Single edits to a nanobody designed against Fusarium cofilin

The target is cofilin, an actin-binding protein, from the Fusarium fujikuroi species complex. The binder is a nanobody of 121 residues, and both chains are numbered sequentially rather than by an antibody scheme.

Target sequence: MSVCEDVSPDCPTVLAQLRDDKKFKYIIYKVVNGMLVTETTAVDGVWDDLKERLLSEHPRFPAFAIYDFGEDYQHKLALISWCPDTAPPRIKMAQKSNQTFLKRMLDSPSIDILASDEADLDEGPILEHLDKL

Starting binder sequence: QVQLQESGGGLVQAGGSLRLSCAASGRTDIIARMGWFRQAPGTEREFVAAIVRYLDSTYYADSVKGRFTISIDKAKNTVYLQMNSLKPEDTAVYYCAAGLSMRPSAPYDYWGQGTQVTVSS

Structure prediction before any mutation:
Amino acid sequence: MSVCEDVSPDCPTVLAQLRDDKKFKYIIYKVVNGMLVTETTAVDGVWDDLKERLLSEHPRFPAFAIYDFGEDYQHKLALISWCPDTAPPRIKMAQKSNQTFLKRMLDSPSIDILASDEADLDEGPILEHLDKL
Amino acid sequence: QVQLQESGGGLVQAGGSLRLSCAASGRTDIIARMGWFRQAPGTEREFVAAIVRYLDSTYYADSVKGRFTISIDKAKNTVYLQMNSLKPEDTAVYYCAAGLSMRPSAPYDYWGQGTQVTVSS
Repeated sequence: MSVCEDVSPDCPTVLAQLRDDKKFKYIIYKVVNGMLVTETTAVDGVWDDLKERLLSEHPRFPAFAIYDFGEDYQHKLALISWCPDTAPPRIKMAQKSNQTFLKRMLDSPSIDILASDEADLDEGPILEHLDKL
Repeated sequence: QVQLQESGGGLVQAGGSLRLSCAASGRTDIIARMGWFRQAPGTEREFVAAIVRYLDSTYYADSVKGRFTISIDKAKNTVYLQMNSLKPEDTAVYYCAAGLSMRPSAPYDYWGQGTQVTVSS
């Protein structure tokens, strides 16, 4: 764990494939030894698939996700900054710093979601917000 | 797969200013750091300045601090070197470089062909 100091070249590549080519529905990133790396790319799925993956694979450690809400939402993108409440304070501070890096790499998402528990990942409130944009 | 093209070099009087540009093309999505190096005849190429794309952190050689400013236009994939208070010692071929790593100590992976800067007394 650490503040992100570098990025694996595949990270901007898979982001471009999601954003420009509509190849992926979502991406999960994590920071390993100060480097942002791609953990998962998914070509399809729905919000609950991403939610379940974050909860099951990151119960104690943070992750970032990029999710494309699809054609019905003009391909608006969310940045999800997942940091479970059980994470140590040092990890929570690093996640906040790393969020700034991710927002720059994404060139500002349509919606920015800070999530620390399951309720923060409920789709309903997020879709209501997207409908008002 | 990344191409770098420098421009803006030329002849300038001591105390003057010059702005170099470096346009990146090709696989620009993978570029994490851009920098400037220079080489005078009979010398080794030396670091001048660098900027980390996603953090906008800048680094300078001691010999140019306070006189040179590096900046980036992300939309145009172009990095600039504003050179003020130029000295004859700044005379060199200036090279643009691009790196795939954000770390300042990592090597640069792509290089331009260089642009000549000549500072006369």

The site on the target comprises an N-terminal loop (E5, D6, V7, S8), the helix that follows it (P9, P12, T13, A16), a strand residue (M35) and a second helical patch (F101, R104, M105). All structures and effects described here are computed predictions, evaluated at the binding interface, and none is measured.

In the starting binder, R27 of CDR1 hydrogen-bonds to target T13. In CDR2, Y54 and L55 lie against the second helical patch, and D56 forms a salt bridge with target R104, which also has the like-charged framework residue K74 nearby. CDR3 meets the target's N-terminal loop through S101, M102 and R103. Each mutant carries one edit and is compared with the parent, meaning the best design up to that point.

Introducing A32L into CDR1 of the binder lowers its predicted affinity for the target. The parent's A32 only grazes target V7, and with leucine there the complex has no reliable modelled arrangement. The branched side chain may need more room than this position offers, and the alanine is kept.

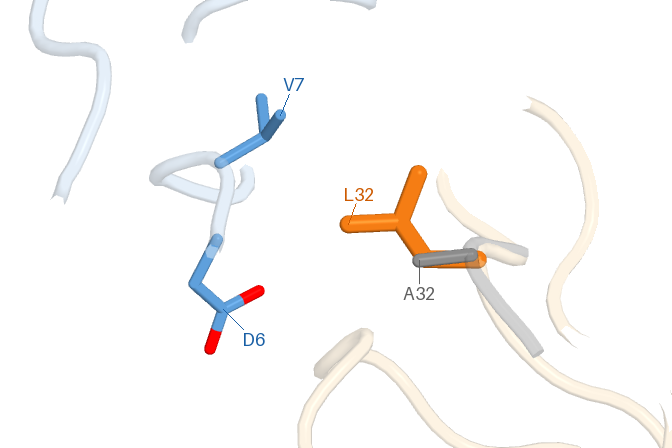
The A32L edit near target D6 and V7, with the old side chain in gray, the new one in orange and target residues in blue. Each close-up shows one of several predicted models, with close polar atoms joined by dashes; only those that persist from model to model count as bonds in the text.

Judged against the parent, S101Y in CDR3 confers improved predicted binding. The serine hydrogen-bonds to target D6, whereas the tyrosine rests against D6, P9 and M35. Two neighbouring binder residues also gain contacts: L100 meets target P9, and R103 makes a backbone hydrogen bond to target D6. A broad ring suits the nonpolar surfaces of proline and methionine, which probably outweighs the loss of the serine's hydrogen bond. This mutant becomes the parent.

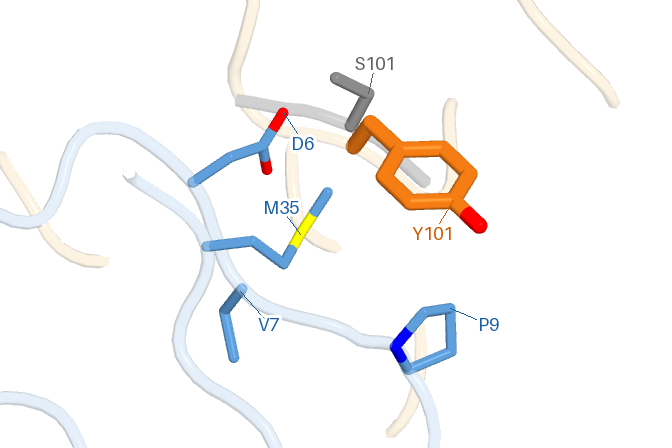
The S101Y edit with target D6, V7, P9 and M35.

If D56T were made in CDR2, binding would probably be severely compromised. In this parent, binder D56 is only in slight contact with target R104, yet the threonine mutant cannot be placed on the target with confidence. So light a contact does not explain so large an effect, although the negative charge may help offset the proximity of target R104 to binder K74. The aspartate stays.

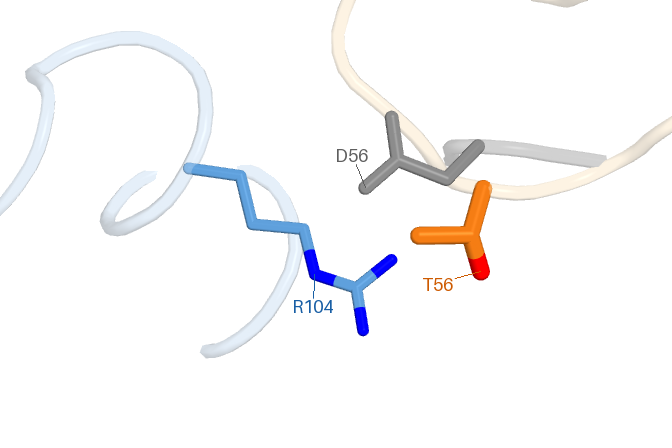
The D56T edit, overlaid on the parent's pose, with target R104.

Relative to the parent, Y54E in CDR2 makes the modelled interaction much weaker. The binder's tyrosine lies across target V7, F101 and M105, linking the N-terminal loop to the second helical patch, while the glutamate mutant has no dependable binding mode. A carboxylate is probably a poor substitute for a ring against these three hydrophobic residues, even with target R104 close by. The edit is dropped.

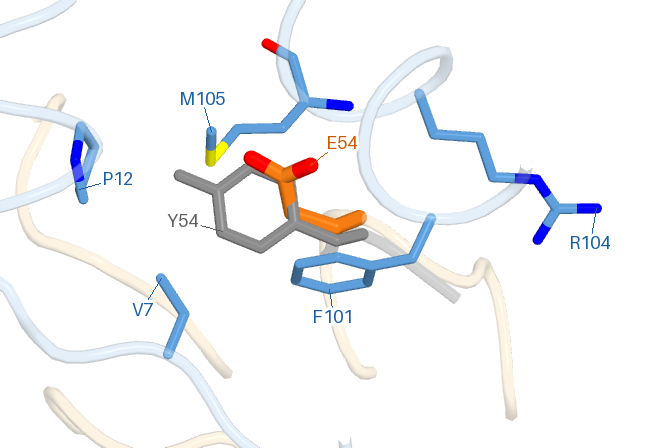
The Y54E edit, overlaid on the parent's pose, with target V7, P12, F101, R104 and M105.

D29L in the binder's CDR1 is expected to leave affinity roughly intact. The aspartate brushes target P12 and T13, and the leucine brushes P12 and A16, while binder R27 loses its hydrogen bond to target T13. Neither side chain sits firmly on the helix, so added hydrophobicity alone appears to offer little. The parent is unchanged.

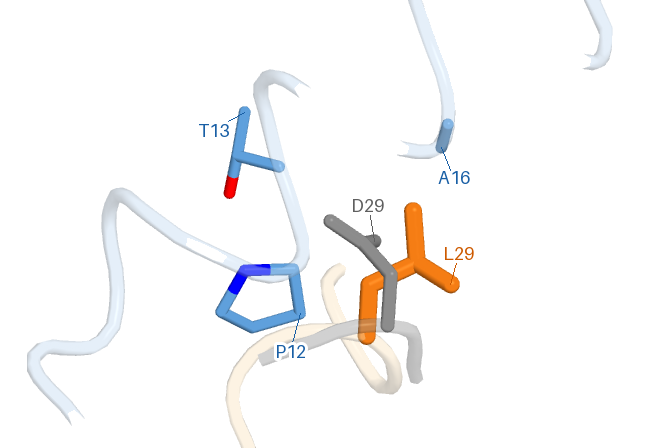
The D29L edit with target P12, T13 and A16.

Introducing Y101F into the binder's CDR3 lowers its predicted affinity. Phenylalanine keeps the tyrosine's contacts with target D6, P9 and M35, but binder Y54 loses its contact with target V7. The hydroxyl may help set how the binder sits on the site, though no specific hydrogen bond accounts for its value. Tyrosine is retained.

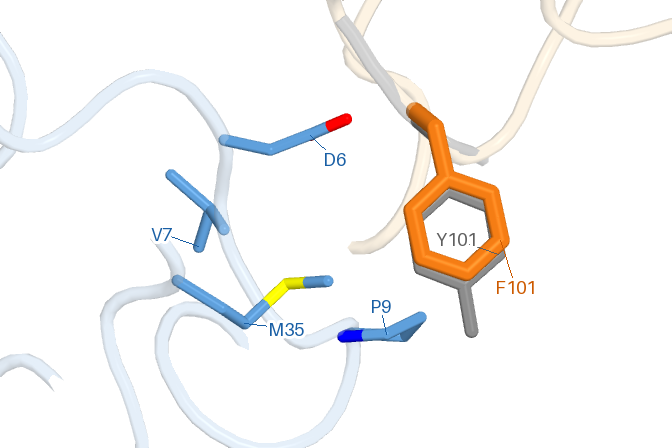
The Y101F edit with target D6, V7, P9 and M35.

Compared with the parent, M102V in CDR3 confers greatly diminished predicted binding. The binder's methionine makes a backbone hydrogen bond to target D6 and fits against target D6, V7 and F101. With valine, no convincing complex emerges. A long, flexible side chain can reach from the target's loop to its helix, whereas valine is probably too short, and its branch next to the backbone may also disturb the hydrogen bond. Methionine remains.

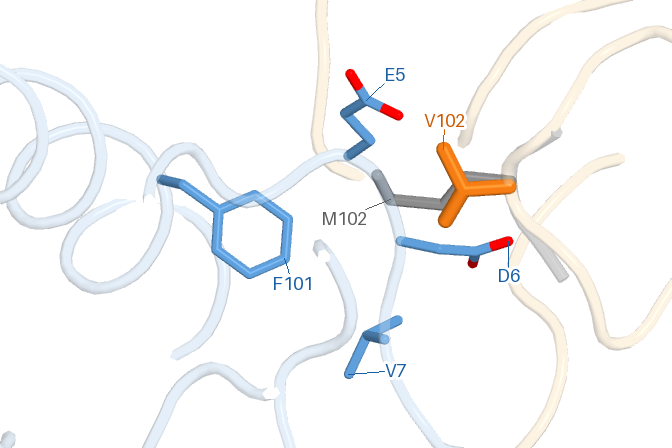
The M102V edit, overlaid on the parent's pose, with target E5, D6, V7 and F101.

If D29Y were made in CDR1, binding would probably be improved. The aspartate's glancing contacts with target P12 and T13 give way to firm packing of the tyrosine on T13 and A16. In CDR2, binder Y54 also gains a backbone hydrogen bond to target R104. Tyrosine extends farther than aspartate or leucine, and that reach may let it settle on the helix. This mutant, carrying both S101Y and D29Y, becomes the parent.

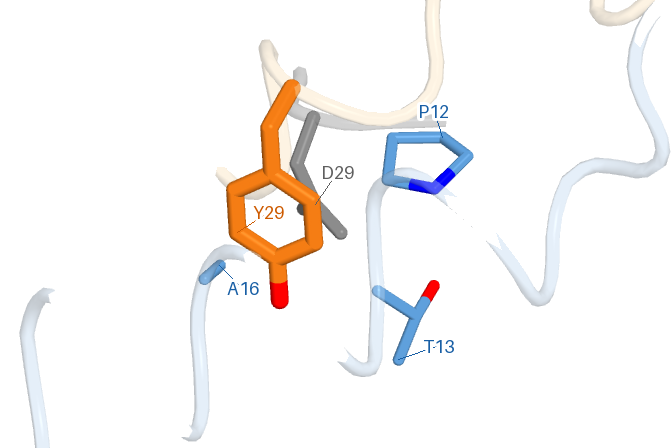
The D29Y edit with target P12, T13 and A16.

Relative to this parent, Y54P makes the predicted interaction far weaker. Binder Y54 now contributes the backbone hydrogen bond to target R104 as well as its packing on target V7, F101 and M105, and the proline mutant finds no well-defined position on the target. Proline is nonpolar, but it probably covers too little of this patch and may also distort CDR2. The edit is not kept.

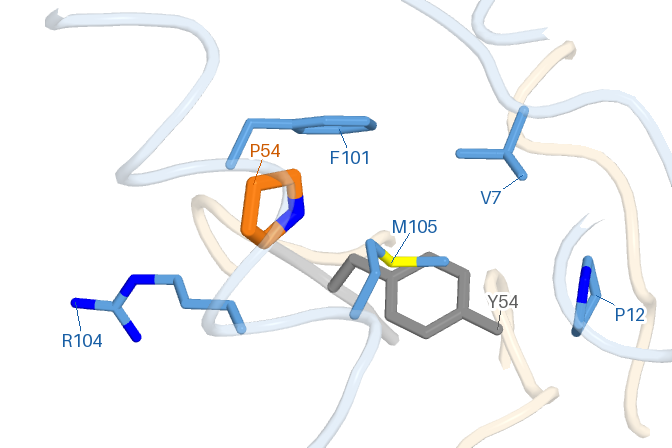
The Y54P edit with target V7, P12, F101, R104 and M105.

R103G in the binder's CDR3 is expected to lower affinity sharply. In the parent, the arginine engages target D6 through a backbone hydrogen bond, side-chain packing and a salt bridge. Glycine preserves only the backbone bond. The side chain therefore appears to supply much of this position's value by pairing a positive charge with the aspartate, although glycine may also loosen the loop. Arginine is kept.

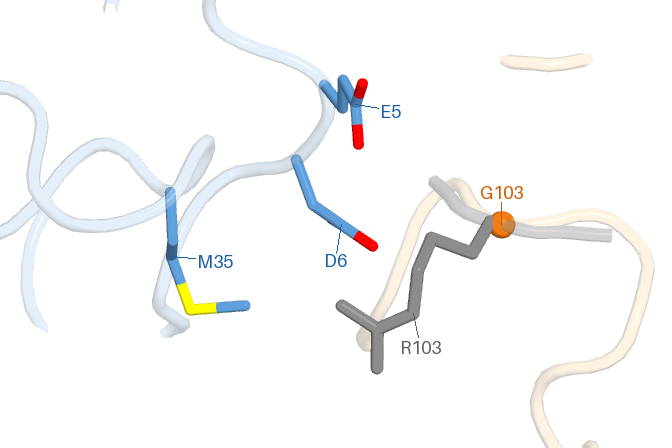
The R103G edit with target E5, D6 and M35.

Introducing Y101I into the binder greatly lowers its predicted affinity. The tyrosine spans target D6, P9 and M35, whereas the isoleucine mutant yields no trustworthy model of the complex. Together with the smaller loss for phenylalanine, this suggests that the surface suits a flat aromatic ring, preferably with a hydroxyl, and that hydrophobic bulk is not enough. The parent stands.

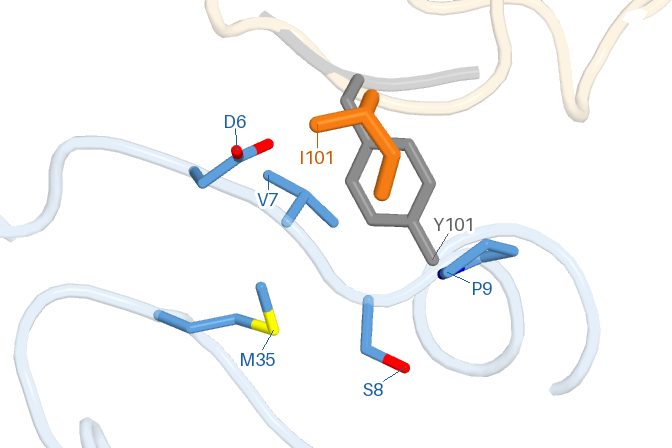
The Y101I edit with target D6, V7, S8, P9 and M35.

Judged against the parent, Y54G confers much poorer predicted binding. The edit removes the whole side chain that covers target V7, F101 and M105, and the binder's placement becomes uncertain. Glycine brings neither the charge of glutamate nor the rigidity of proline, so the missing ring is the simplest explanation for all three results. The edit is set aside.

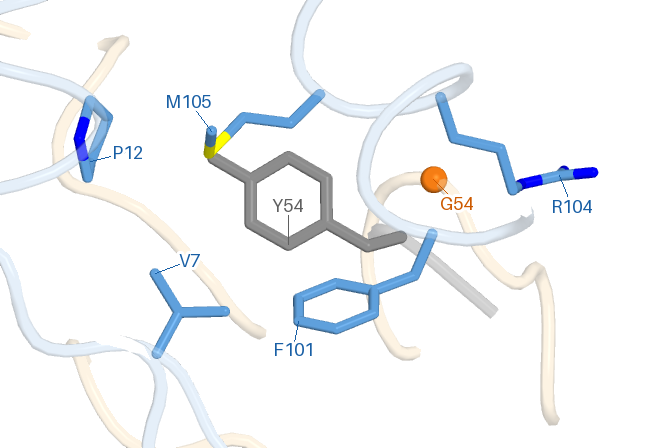
The Y54G edit, overlaid on the parent's pose, with target V7, P12, F101, R104 and M105.

If Y54F were made, binding would probably be compromised, though less than with the other replacements at this position. The binder's phenylalanine still lies on target F101 and M105, but the contact with V7 and the backbone hydrogen bond to R104 both disappear. The ring appears sufficient to hold the hydrophobic patch, while the hydroxyl may help position the residue for its remaining contacts. Y54 is retained.

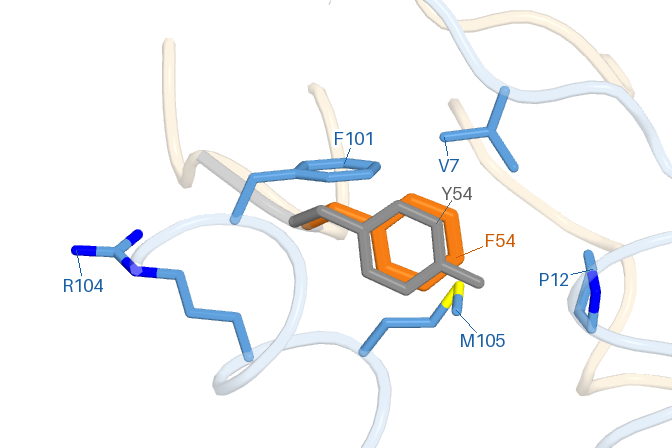
The Y54F edit with target V7, P12, F101, R104 and M105.

Relative to the parent, R27Y in CDR1 makes the modelled interaction much weaker. Binder R27 is only marginally in contact with target T13 in this parent, and the tyrosine makes no consistent contact with the target. Across the interface, binder M102 loses its packing on target V7. The local contacts do not explain the size of the effect, which may reflect a shift in how the binder sits. The arginine stays.

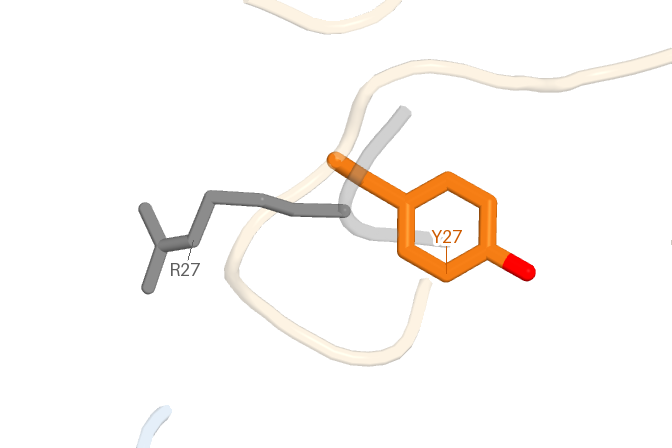
The R27Y edit, with the parent overlaid on the mutant's pose and no target residue near enough to be drawn.

Y29E in the binder's CDR1 is expected to leave affinity about the same. Glutamate gives up the tyrosine's packing on target T13 but keeps that on A16. An aromatic ring thus seems unnecessary here. Tyrosine and glutamate both sit firmly against target A16, which aspartate and leucine do not, so reaching that residue may matter more than charge or hydrophobicity. With no clear gain, the parent keeps Y29.

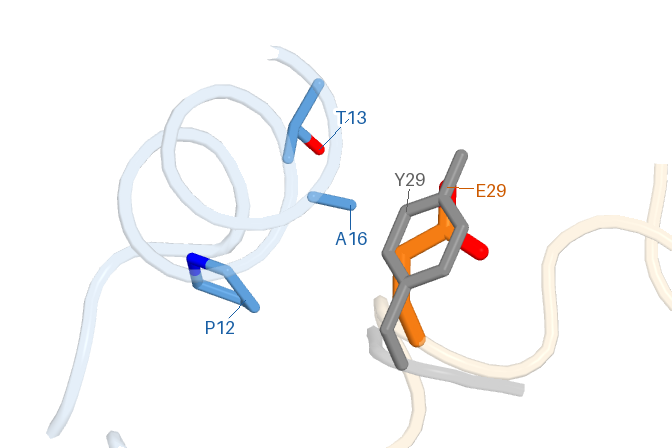
The Y29E edit with target P12, T13 and A16.

Introducing R103Y into the binder markedly lowers its predicted affinity. The arginine's salt bridge, packing and backbone hydrogen bond all involve target D6, and with tyrosine the complex is no longer modelled reliably. Since a large neutral residue and glycine both fare badly, the long, positively charged side chain is probably what this acidic loop favors. The edit is not carried forward.

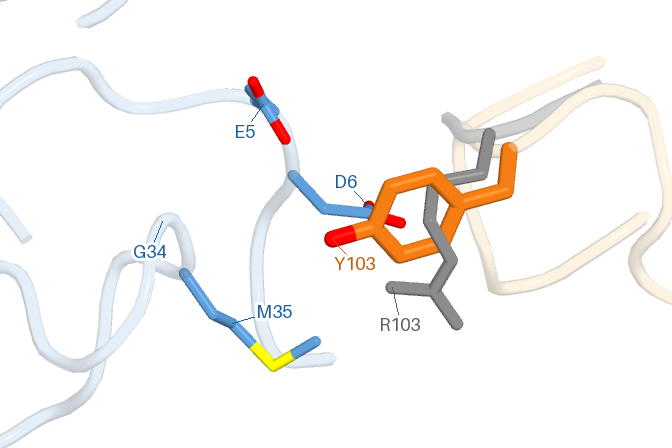
The R103Y edit, overlaid on the parent's pose, with target E5, D6, G34 and M35.

Compared with the parent, D56Y in CDR2 confers diminished predicted binding. Binder D56 forms a salt bridge with target R104 in this parent, and the tyrosine makes no lasting contact with the target in its place. As with threonine, the loss is consistent with a preference for a negative charge opposite this arginine. The aspartate is retained.

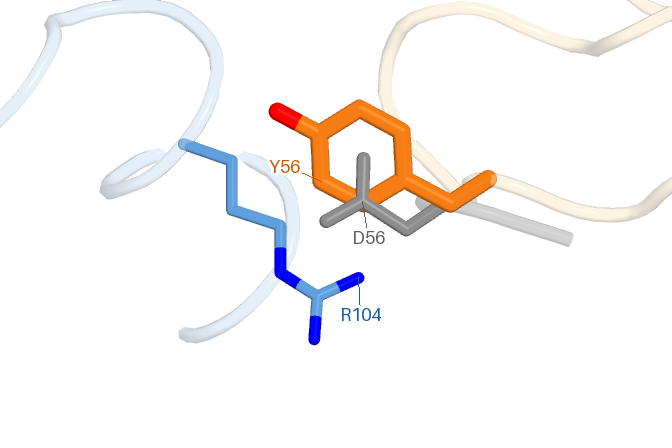
The D56Y edit with target R104.

The best design overall carries S101Y and D29Y. Its predicted binding is far better than that of the starting binder, and its interface is modelled with confidence.

Final binder sequence: QVQLQESGGGLVQAGGSLRLSCAASGRTYIIARMGWFRQAPGTEREFVAAIVRYLDSTYYADSVKGRFTISIDKAKNTVYLQMNSLKPEDTAVYYCAAGLYMRPSAPYDYWGQGTQVTVSS

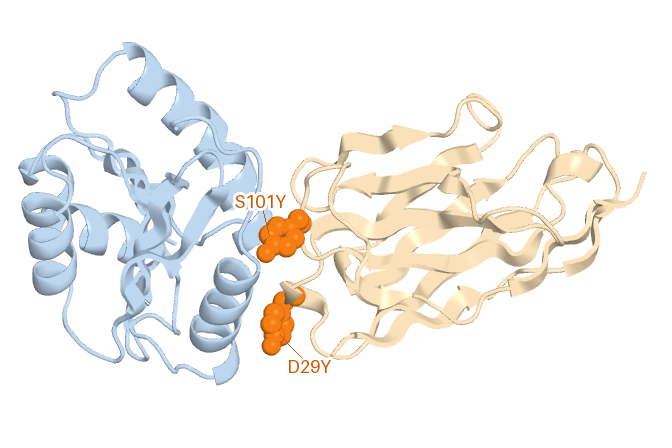
The final complex, with the target in pale blue, the binder in pale orange and the side chains that differ from the start as orange spheres.

Against this target, the predictions favor a CDR3 that grips the N-terminal loop around D6. They favor tyrosine at binder position 101 to cover target D6, P9 and M35, methionine at 102 to reach target V7 and F101, and arginine at 103 to pair with target D6, with binder L100 adding contact to target P9. In CDR2, they favor tyrosine at 54 over target V7, F101 and M105, and an acidic residue at 56 opposite target R104. Binder position 29 is more tolerant, with either tyrosine or glutamate reaching target A16.

The predictions disfavor removing the ring, or even the hydroxyl, at binder positions 54 and 101, shortening M102 to valine, and neutralizing D56 or R103. They also disfavor leucine at binder position 32 and tyrosine at 27, so a residue with little target contact cannot be assumed free to change.